# Reading a minibinder's interface with a DUF2240 protein

The starting design is a helical, 94-residue minibinder that sits against a DUF2240 family protein from the Asgard group, mainly through its third and fifth helices.

Target sequence: MILAHLFRKRGREVNIEDAVRFLSFQCRYGRPTEVRRMLTLALNHEMISREGDHIRAEFLYHQQYLAPDMATTMRVQVSNSVEPMS

Starting binder: SRAEMDELERKLERLAADVGTEPAREHLATYKRSRRLAADPSLPEEERRAHRRRMFQAMIAIVAEAQRAGLSRAEIHRRLGIPAILVLGVPPPQ

Computed backbone of the complex, before any changes:
């Protein structure tokens, strides 16, 4: 689970630009635009909340029911209709 | 948005019904109750956040029950759509 990896490494509240850089360039889960669209999806589904230029996890990211996110890649097409988080 | 969350809830209802196990039904009930309480303006924000956390843990648990029941990642992605990326990551090839 990609978001769990982010919040485990960075804490419950993360700067949006730092989250995009971490997930795109350090973790290589996807391109910056794809990551920004994924963050908008997470916001729209209330898995995260936004306060200014920060996002906050709204789930328990230390607990995992699924395989570790480190082997997961988002190289997937997040719908182009989803607005990238800026 | 409310519309996106209503659609996700309907997809989770159908998925849990197809899984058909008692744990899946219990997790769905938890998801619905927690979603309702997370949206209740009479509750303190801290309590609403805790219910939001329970809501999403229940969604993850439904997906885990679907996997235990033998549904493939492809089937789960098809049933949940784009939100499955948030839980499963990369969708399998179609």
């Amino acid at each position: 689970m990609i978001l769990a990896h982010l919040f485990r490494k960075r804490g419950r509240e993360v700067n949006i630009e730092d989250a995009v850089r971490f997930l795109s360039f350090q973790c290589r889960y996807g391109r910056p635009t794809e990551v920004r669209r994924m963050l908008t999806l997470a916001l729209n589904h209330e898995m995260i909340s936004r306060e200014g230029d920060h996002i906050r996890a709204e789930f328990l990211y230390h607990q995992q029911y699924l395989a570790p996110d480190m082997a997961t890649t988002m190289r997937v097409q997040v719908s182009n209709s989803v607005e990238p988080m800026s | 948005s409310r519309a996106e969350m209503d659609e996700l809830e309907r997809k989770l209802e159908r998925l849990a019904a197809d899984v058909g196990t008692e744990p899946a039904r219990e997790h769905l009930a938890t998801y619905k109750r927690s979603r309702r309480l997370a949206a209740d303006p009479s509750l303190p924000e801290e309590e609403r956040r805790a219910h939001r956390r329970r809501m999403f843990q229940a969604m993850i648990a439904i997906v885990a029950e679907a996997q235990r029941a033998g549904l493939s990642r492809a089937e789960i992605h098809r049933r949940l759509g784009i939100p499955a990326i948030l839980v499963l990551g990369v969708p399998p090839p179609q």

Binder helix 3 lies across target Glu46, Met47 and Glu58 through Leu60. Helix 5 meets a largely hydrophobic patch around target Leu41, while the binder's N-terminal end reaches target Asn44 and His45.

Every structure here, and every gain or loss in binding, is computed rather than measured. Each mutant is made from the baseline, the best design so far, and its mutations carry forward only if it becomes the new baseline. All mutations are in the binder.

## 1. Ser1→Asp + Arg53→Phe

Q: Ser1 shares a backbone hydrogen bond with target Asn44, and Arg53 rests against target Phe59 and Leu60. What do an acid and an aromatic ring do here?

A: Predicted binding is reduced. The mutant cannot be placed reliably on the target, so contacts offer no explanation.

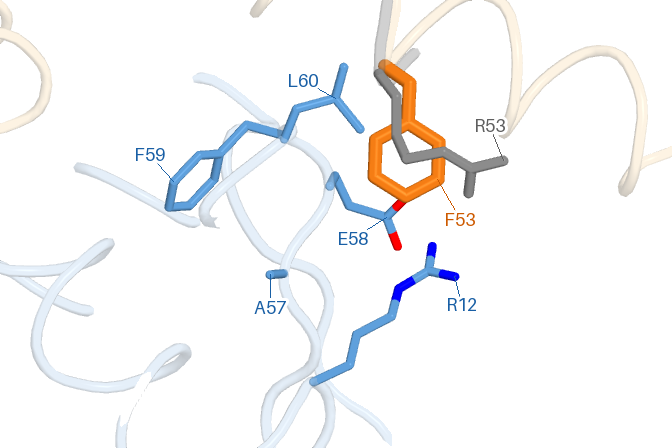
Arg53→Phe, with the old side chain gray, the new one orange, and target residues including Arg12, Phe59 and Leu60 blue. Each close-up shows one of several predicted models, with close polar atoms joined by dashes; the text goes by what most predictions agree on, which may be fewer bonds.

## 2. Met55→Glu + Pro83→Ile

Q: Met55 has no consistent target partner, while Pro83 touches target His45. How does replacing both fare?

A: Predicted affinity falls. The binding arrangement is uncertain, and neither mutation can be singled out.

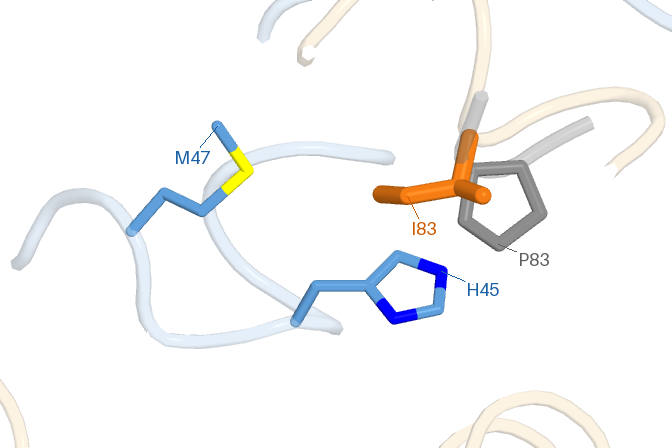
Pro83→Ile beside target His45 and Met47.

## 3. Phe56→Asn

Q: Phe56, in helix 3, lies against target Glu46, Met47, Glu58 and Phe59. What if a small amide replaces the ring?

A: The mutant is predicted to bind much more tightly and becomes the baseline. Asn56 hydrogen-bonds to the backbone of target Glu46 and Glu58 while still touching Met47 and Phe59, and binder Gln57 gains a bond to the target's Leu60 backbone. The amide probably satisfies polar groups that a ring can only cover.

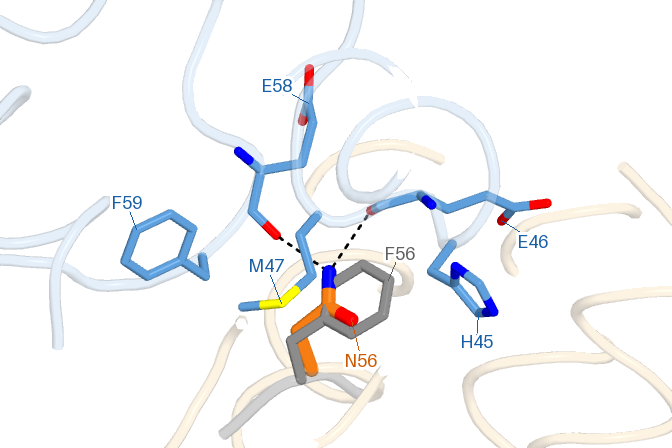
Phe56→Asn among target Glu46, Met47, Glu58 and Phe59.

## 4. Gln57→Tyr

Q: Gln57 hydrogen-bonds to target Tyr65 and the Leu60 backbone. How does tyrosine compare?

A: Predicted affinity falls sharply. Tyr57 touches target Tyr65 but makes neither bond, suggesting that the amide's bonding matters more than bulk.

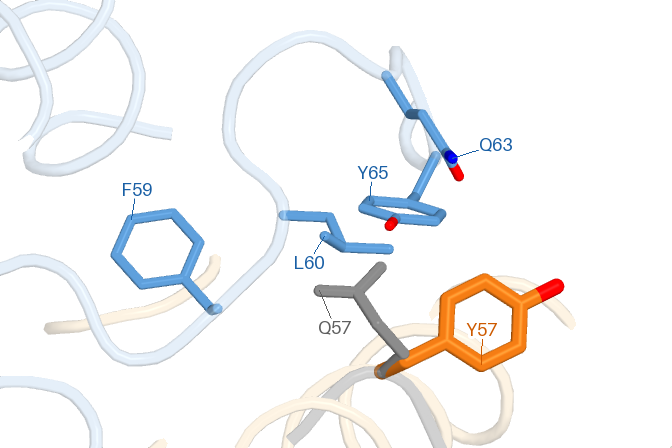
Gln57→Tyr near target Leu60 and Tyr65.

## 5. Asn56→Phe + Leu88→Pro

Q: Asn56 bonds to the target backbone, and loop residue Leu88 grazes target Leu66. What follows from phenylalanine and proline here?

A: Predicted binding is greatly reduced. The binder shifts, and positions 56 and 57 lose their bonds to the target backbone. Given mutant 3, removing Asn56 is a likely cause, though proline may contribute.

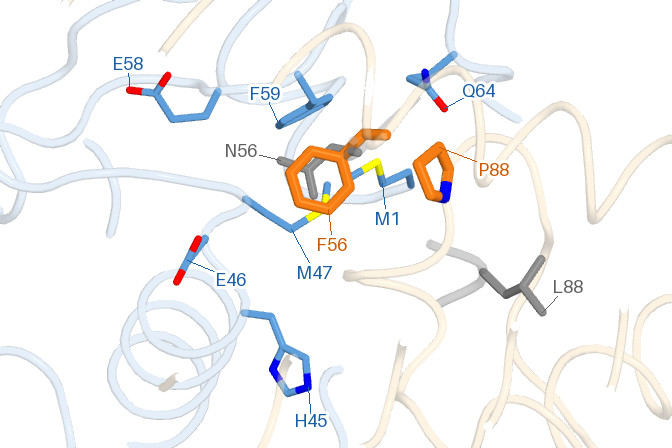
Asn56→Phe + Leu88→Pro with target Met1, Glu46, Met47 and Gln64.

## 6. Arg49→Phe + Arg52→Asn

Q: These helix 3 arginines form salt bridges with target Glu58 and Glu46, respectively. What happens with neutral side chains?

A: The mutant is predicted to bind far more weakly. Both bridges disappear and the binder moves, although Asn52 bonds to the target's Glu46 backbone. Charge pairing probably helps position this helix.

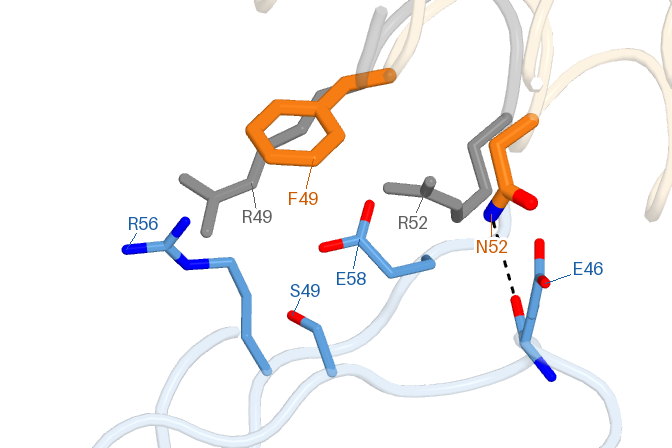
Arg49→Phe + Arg52→Asn near target Glu46, Arg56 and Glu58.

## 7. Ile82→Glu + Leu88→Phe

Q: Ile82, in helix 5, touches target Leu41, and Leu88 brushes target Leu66. What do glutamate and phenylalanine bring?

A: Predicted affinity rises, making this the baseline. Glu82 keeps the contact with target Leu41, reaches Val78 and hydrogen-bonds to the Ser79 backbone. Phe88 finds no steady partner, so glutamate seems the likelier contributor, but it is not tested alone.

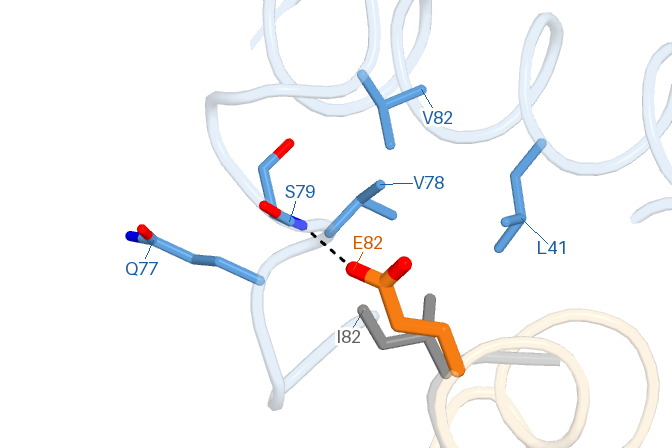
Ile82→Glu beside target Leu41, Val78 and Ser79.

## 8. Arg53→Asn + Gln57→Val

Q: Arg53 meets target Glu58 and Phe59, near the like-charged Arg12, while Gln57 bonds to target Leu60. How do shorter side chains fare?

A: Predicted binding is strongly reduced. Asn53 gains a bond to the target's Phe59 backbone, but Val57 cannot keep the one to Leu60. That loss may dominate, echoing mutant 4.

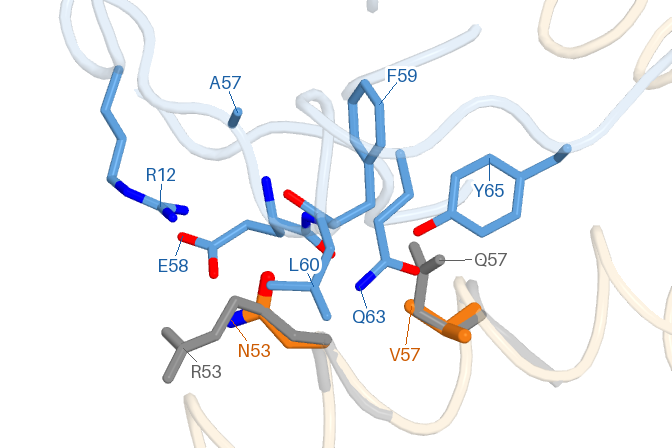
Arg53→Asn + Gln57→Val with target Glu58, Phe59, Leu60 and Tyr65.

## 9. Leu86→Lys

Q: Leu86, in helix 5, nestles against target Met38, Leu41, Ala42 and Met47. What does lysine do there?

A: Predicted affinity falls steeply, and no dependable binding arrangement emerges. Burying a charge in this hydrophobic patch is probably costly.

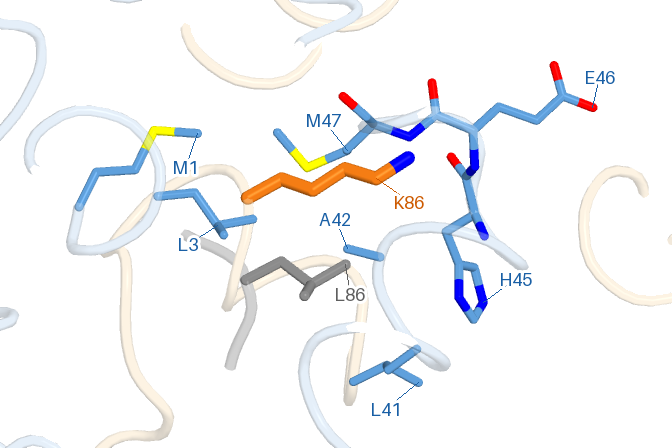
Leu86→Lys, overlaid on the baseline's pose, near target Leu41, Ala42 and Met47.

## 10. Met5→Gln

Q: Met5, in helix 1, leans on target His45 and Glu46. What about a polar side chain of similar size?

A: The mutant is predicted to bind much more weakly. Gln5 only skims target Glu46, and binder Ser1 and Glu4 lose their hold around target Asn44. Methionine may keep this end seated.

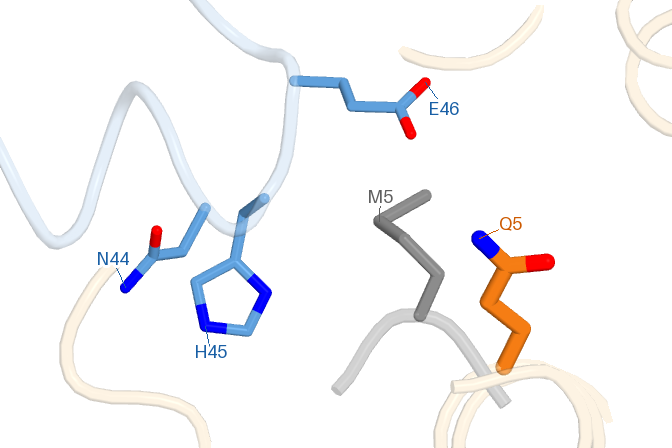
Met5→Gln beside target Asn44, His45 and Glu46.

## 11. Met5→Tyr + Arg53→Met

Q: Met5 touches target His45 and Glu46, and Arg53 touches target Glu58 and Phe59. How do tyrosine and methionine compare?

A: Predicted binding is greatly reduced. Tyr5 hydrogen-bonds to target His45 and Glu46, and Met53 adds contact with target Leu60. Yet binder Ser1 and Glu4 again lose their contacts, which may outweigh these gains.

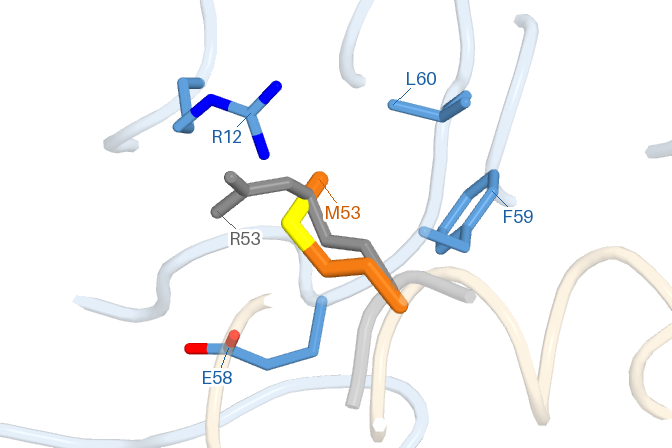
Arg53→Met near target Arg12, Glu58, Phe59 and Leu60.

## 12. Glu4→Asp + Pro92→Glu

Q: Glu4 rests on target Asn44 and His45, while Pro92, in the tail, scarcely reaches target Arg75. What comes of shortening one acid and adding another?

A: Predicted binding is improved, and both mutations join the baseline. Asp4 keeps the same partners, while Glu92 meets target His5 and forms a salt bridge with Arg8. That charge pair plausibly helps, although the two effects are not separated.

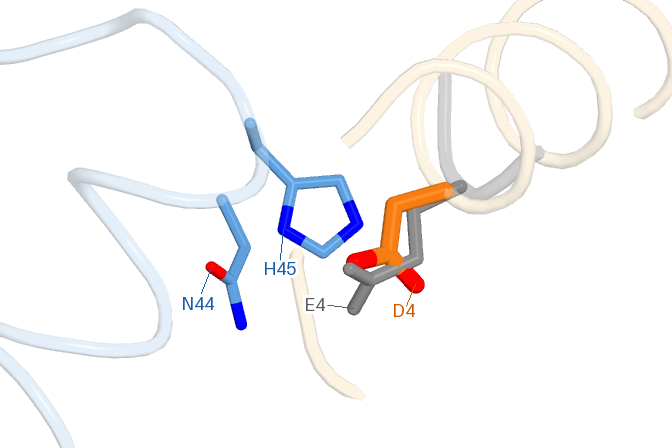
Glu4→Asp beside target Asn44 and His45.

## 13. Arg53→Phe + Leu86→Gln

Q: Arg53 lies along target Glu58 and Phe59, and Leu86 covers target Leu41, Ala42 and Met47. What do a ring and an amide change?

A: Predicted affinity falls. Phe53 touches target Arg12, Glu58 and Leu60, while Gln86 loses target Leu41 and Ala42 and meets His45. As with lysine, polarity at 86 may be the problem.

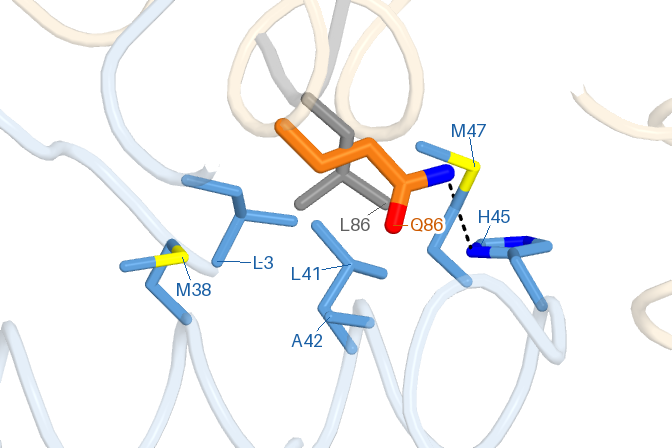
Leu86→Gln among target Leu41, Ala42, His45 and Met47.

## 14. Met55→Ile + Gln57→Arg

Q: Met55 grazes target Glu46, and Gln57 bonds to target Leu60 and Tyr65. How do isoleucine and arginine fare?

A: The mutant is predicted to bind more weakly. Ile55 makes no lasting contact, and Arg57 touches target Tyr65 without either hydrogen bond, again suggesting a preference for glutamine.

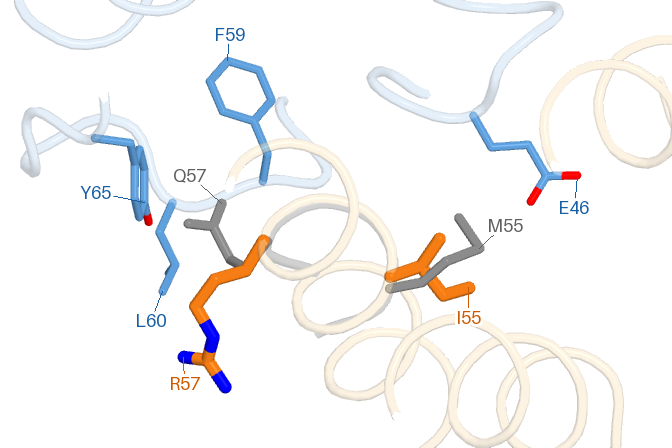
Met55→Ile + Gln57→Arg with target Glu46, Leu60 and Tyr65.

## 15. Arg49→Asp + Pro91→His

Q: Arg49 pairs with target Glu58 but also sits near Arg56. Pro91 touches target Thr72 and bonds through its backbone to Tyr29. What follows a charge reversal and a histidine?

A: Predicted binding is reduced. Asp49 faces the like charge of target Glu58, and His91 keeps target Thr72 but loses the Tyr29 bond. Either could be responsible.

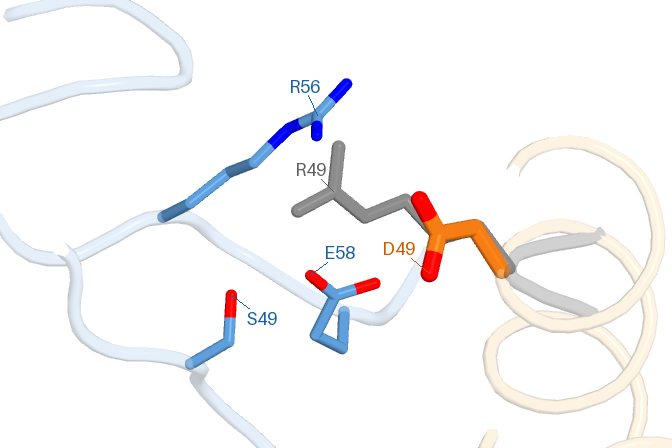
Arg49→Asp near target Ser49, Arg56 and Glu58.

## 16. Ser1→Thr + Ala64→Arg

Q: Ser1 bonds to target Asn44, and Ala64, in helix 3, lightly touches target Leu66. What do larger side chains do?

A: Predicted affinity falls. Thr1 keeps the backbone bond, while Arg64 only brushes target Tyr65. Binder Ile60 and Arg73 lose contact with target Tyr65 and Asp69, respectively, perhaps because the added bulk disturbs them.

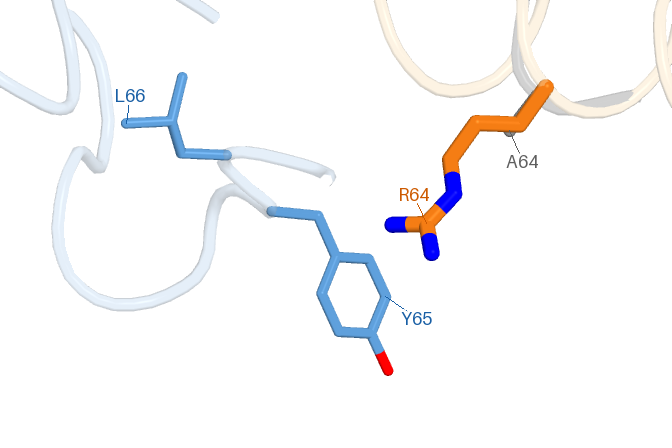
Ala64→Arg beside target Tyr65 and Leu66.

## 17. Asp4→Glu + Glu82→Leu

Q: Asp4 touches target Asn44 and His45, and Glu82 spans target Leu41, Val78 and Ser79. How do a longer acid and a leucine compare?

A: The mutant is predicted to bind more weakly. Glu4 keeps the same partners, but Leu82 retains only target Leu41. Losing the bond to the Ser79 backbone is a plausible reason.

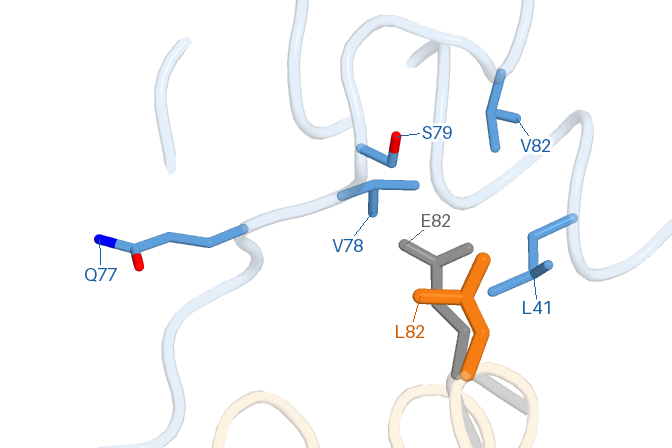
Glu82→Leu beside target Leu41, Val78 and Ser79.

## What this target wants

Mutant 12 is the best overall, predicted to bind far more tightly than the start. It carries Glu4→Asp + Phe56→Asn + Ile82→Glu + Leu88→Phe + Pro92→Glu.

Final binder: SRADMDELERKLERLAADVGTEPAREHLATYKRSRRLAADPSLPEEERRAHRRRMNQAMIAIVAEAQRAGLSRAEIHRRLGEPAILVFGVPEPQ

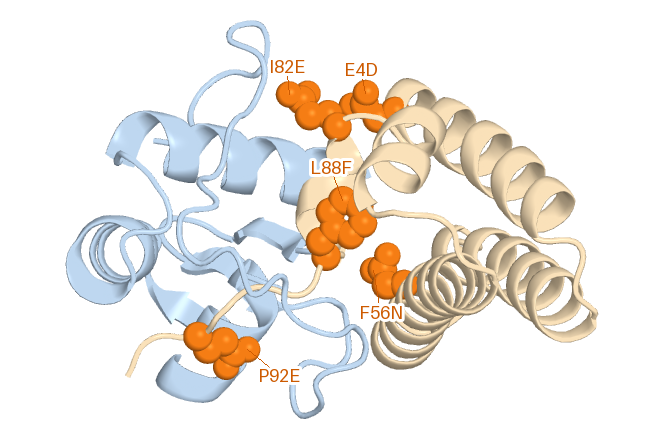
The final complex, with the target pale blue, the binder pale orange, and side chains that differ from the start as orange spheres.

The predictions most clearly favor amides at binder Asn56 and Gln57, which bond to the target backbone, and nonpolar side chains at Met5 and Leu86. Single mutations support all four.

Paired mutations give more tentative support to arginines at binder positions 49 and 52, facing target Glu58 and Glu46, and to glutamates at 82 and 92, reaching target Ser79 and Arg8.

The predictions argue against phenylalanine at binder position 56, replacing Gln57, polar groups at 5 or 86, and removing the helix 3 salt bridges. They favor matching each patch with its own chemistry: hydrogen bonds for exposed backbone, opposite charges for charged side chains, and hydrophobic contact around target Leu41 and Met47.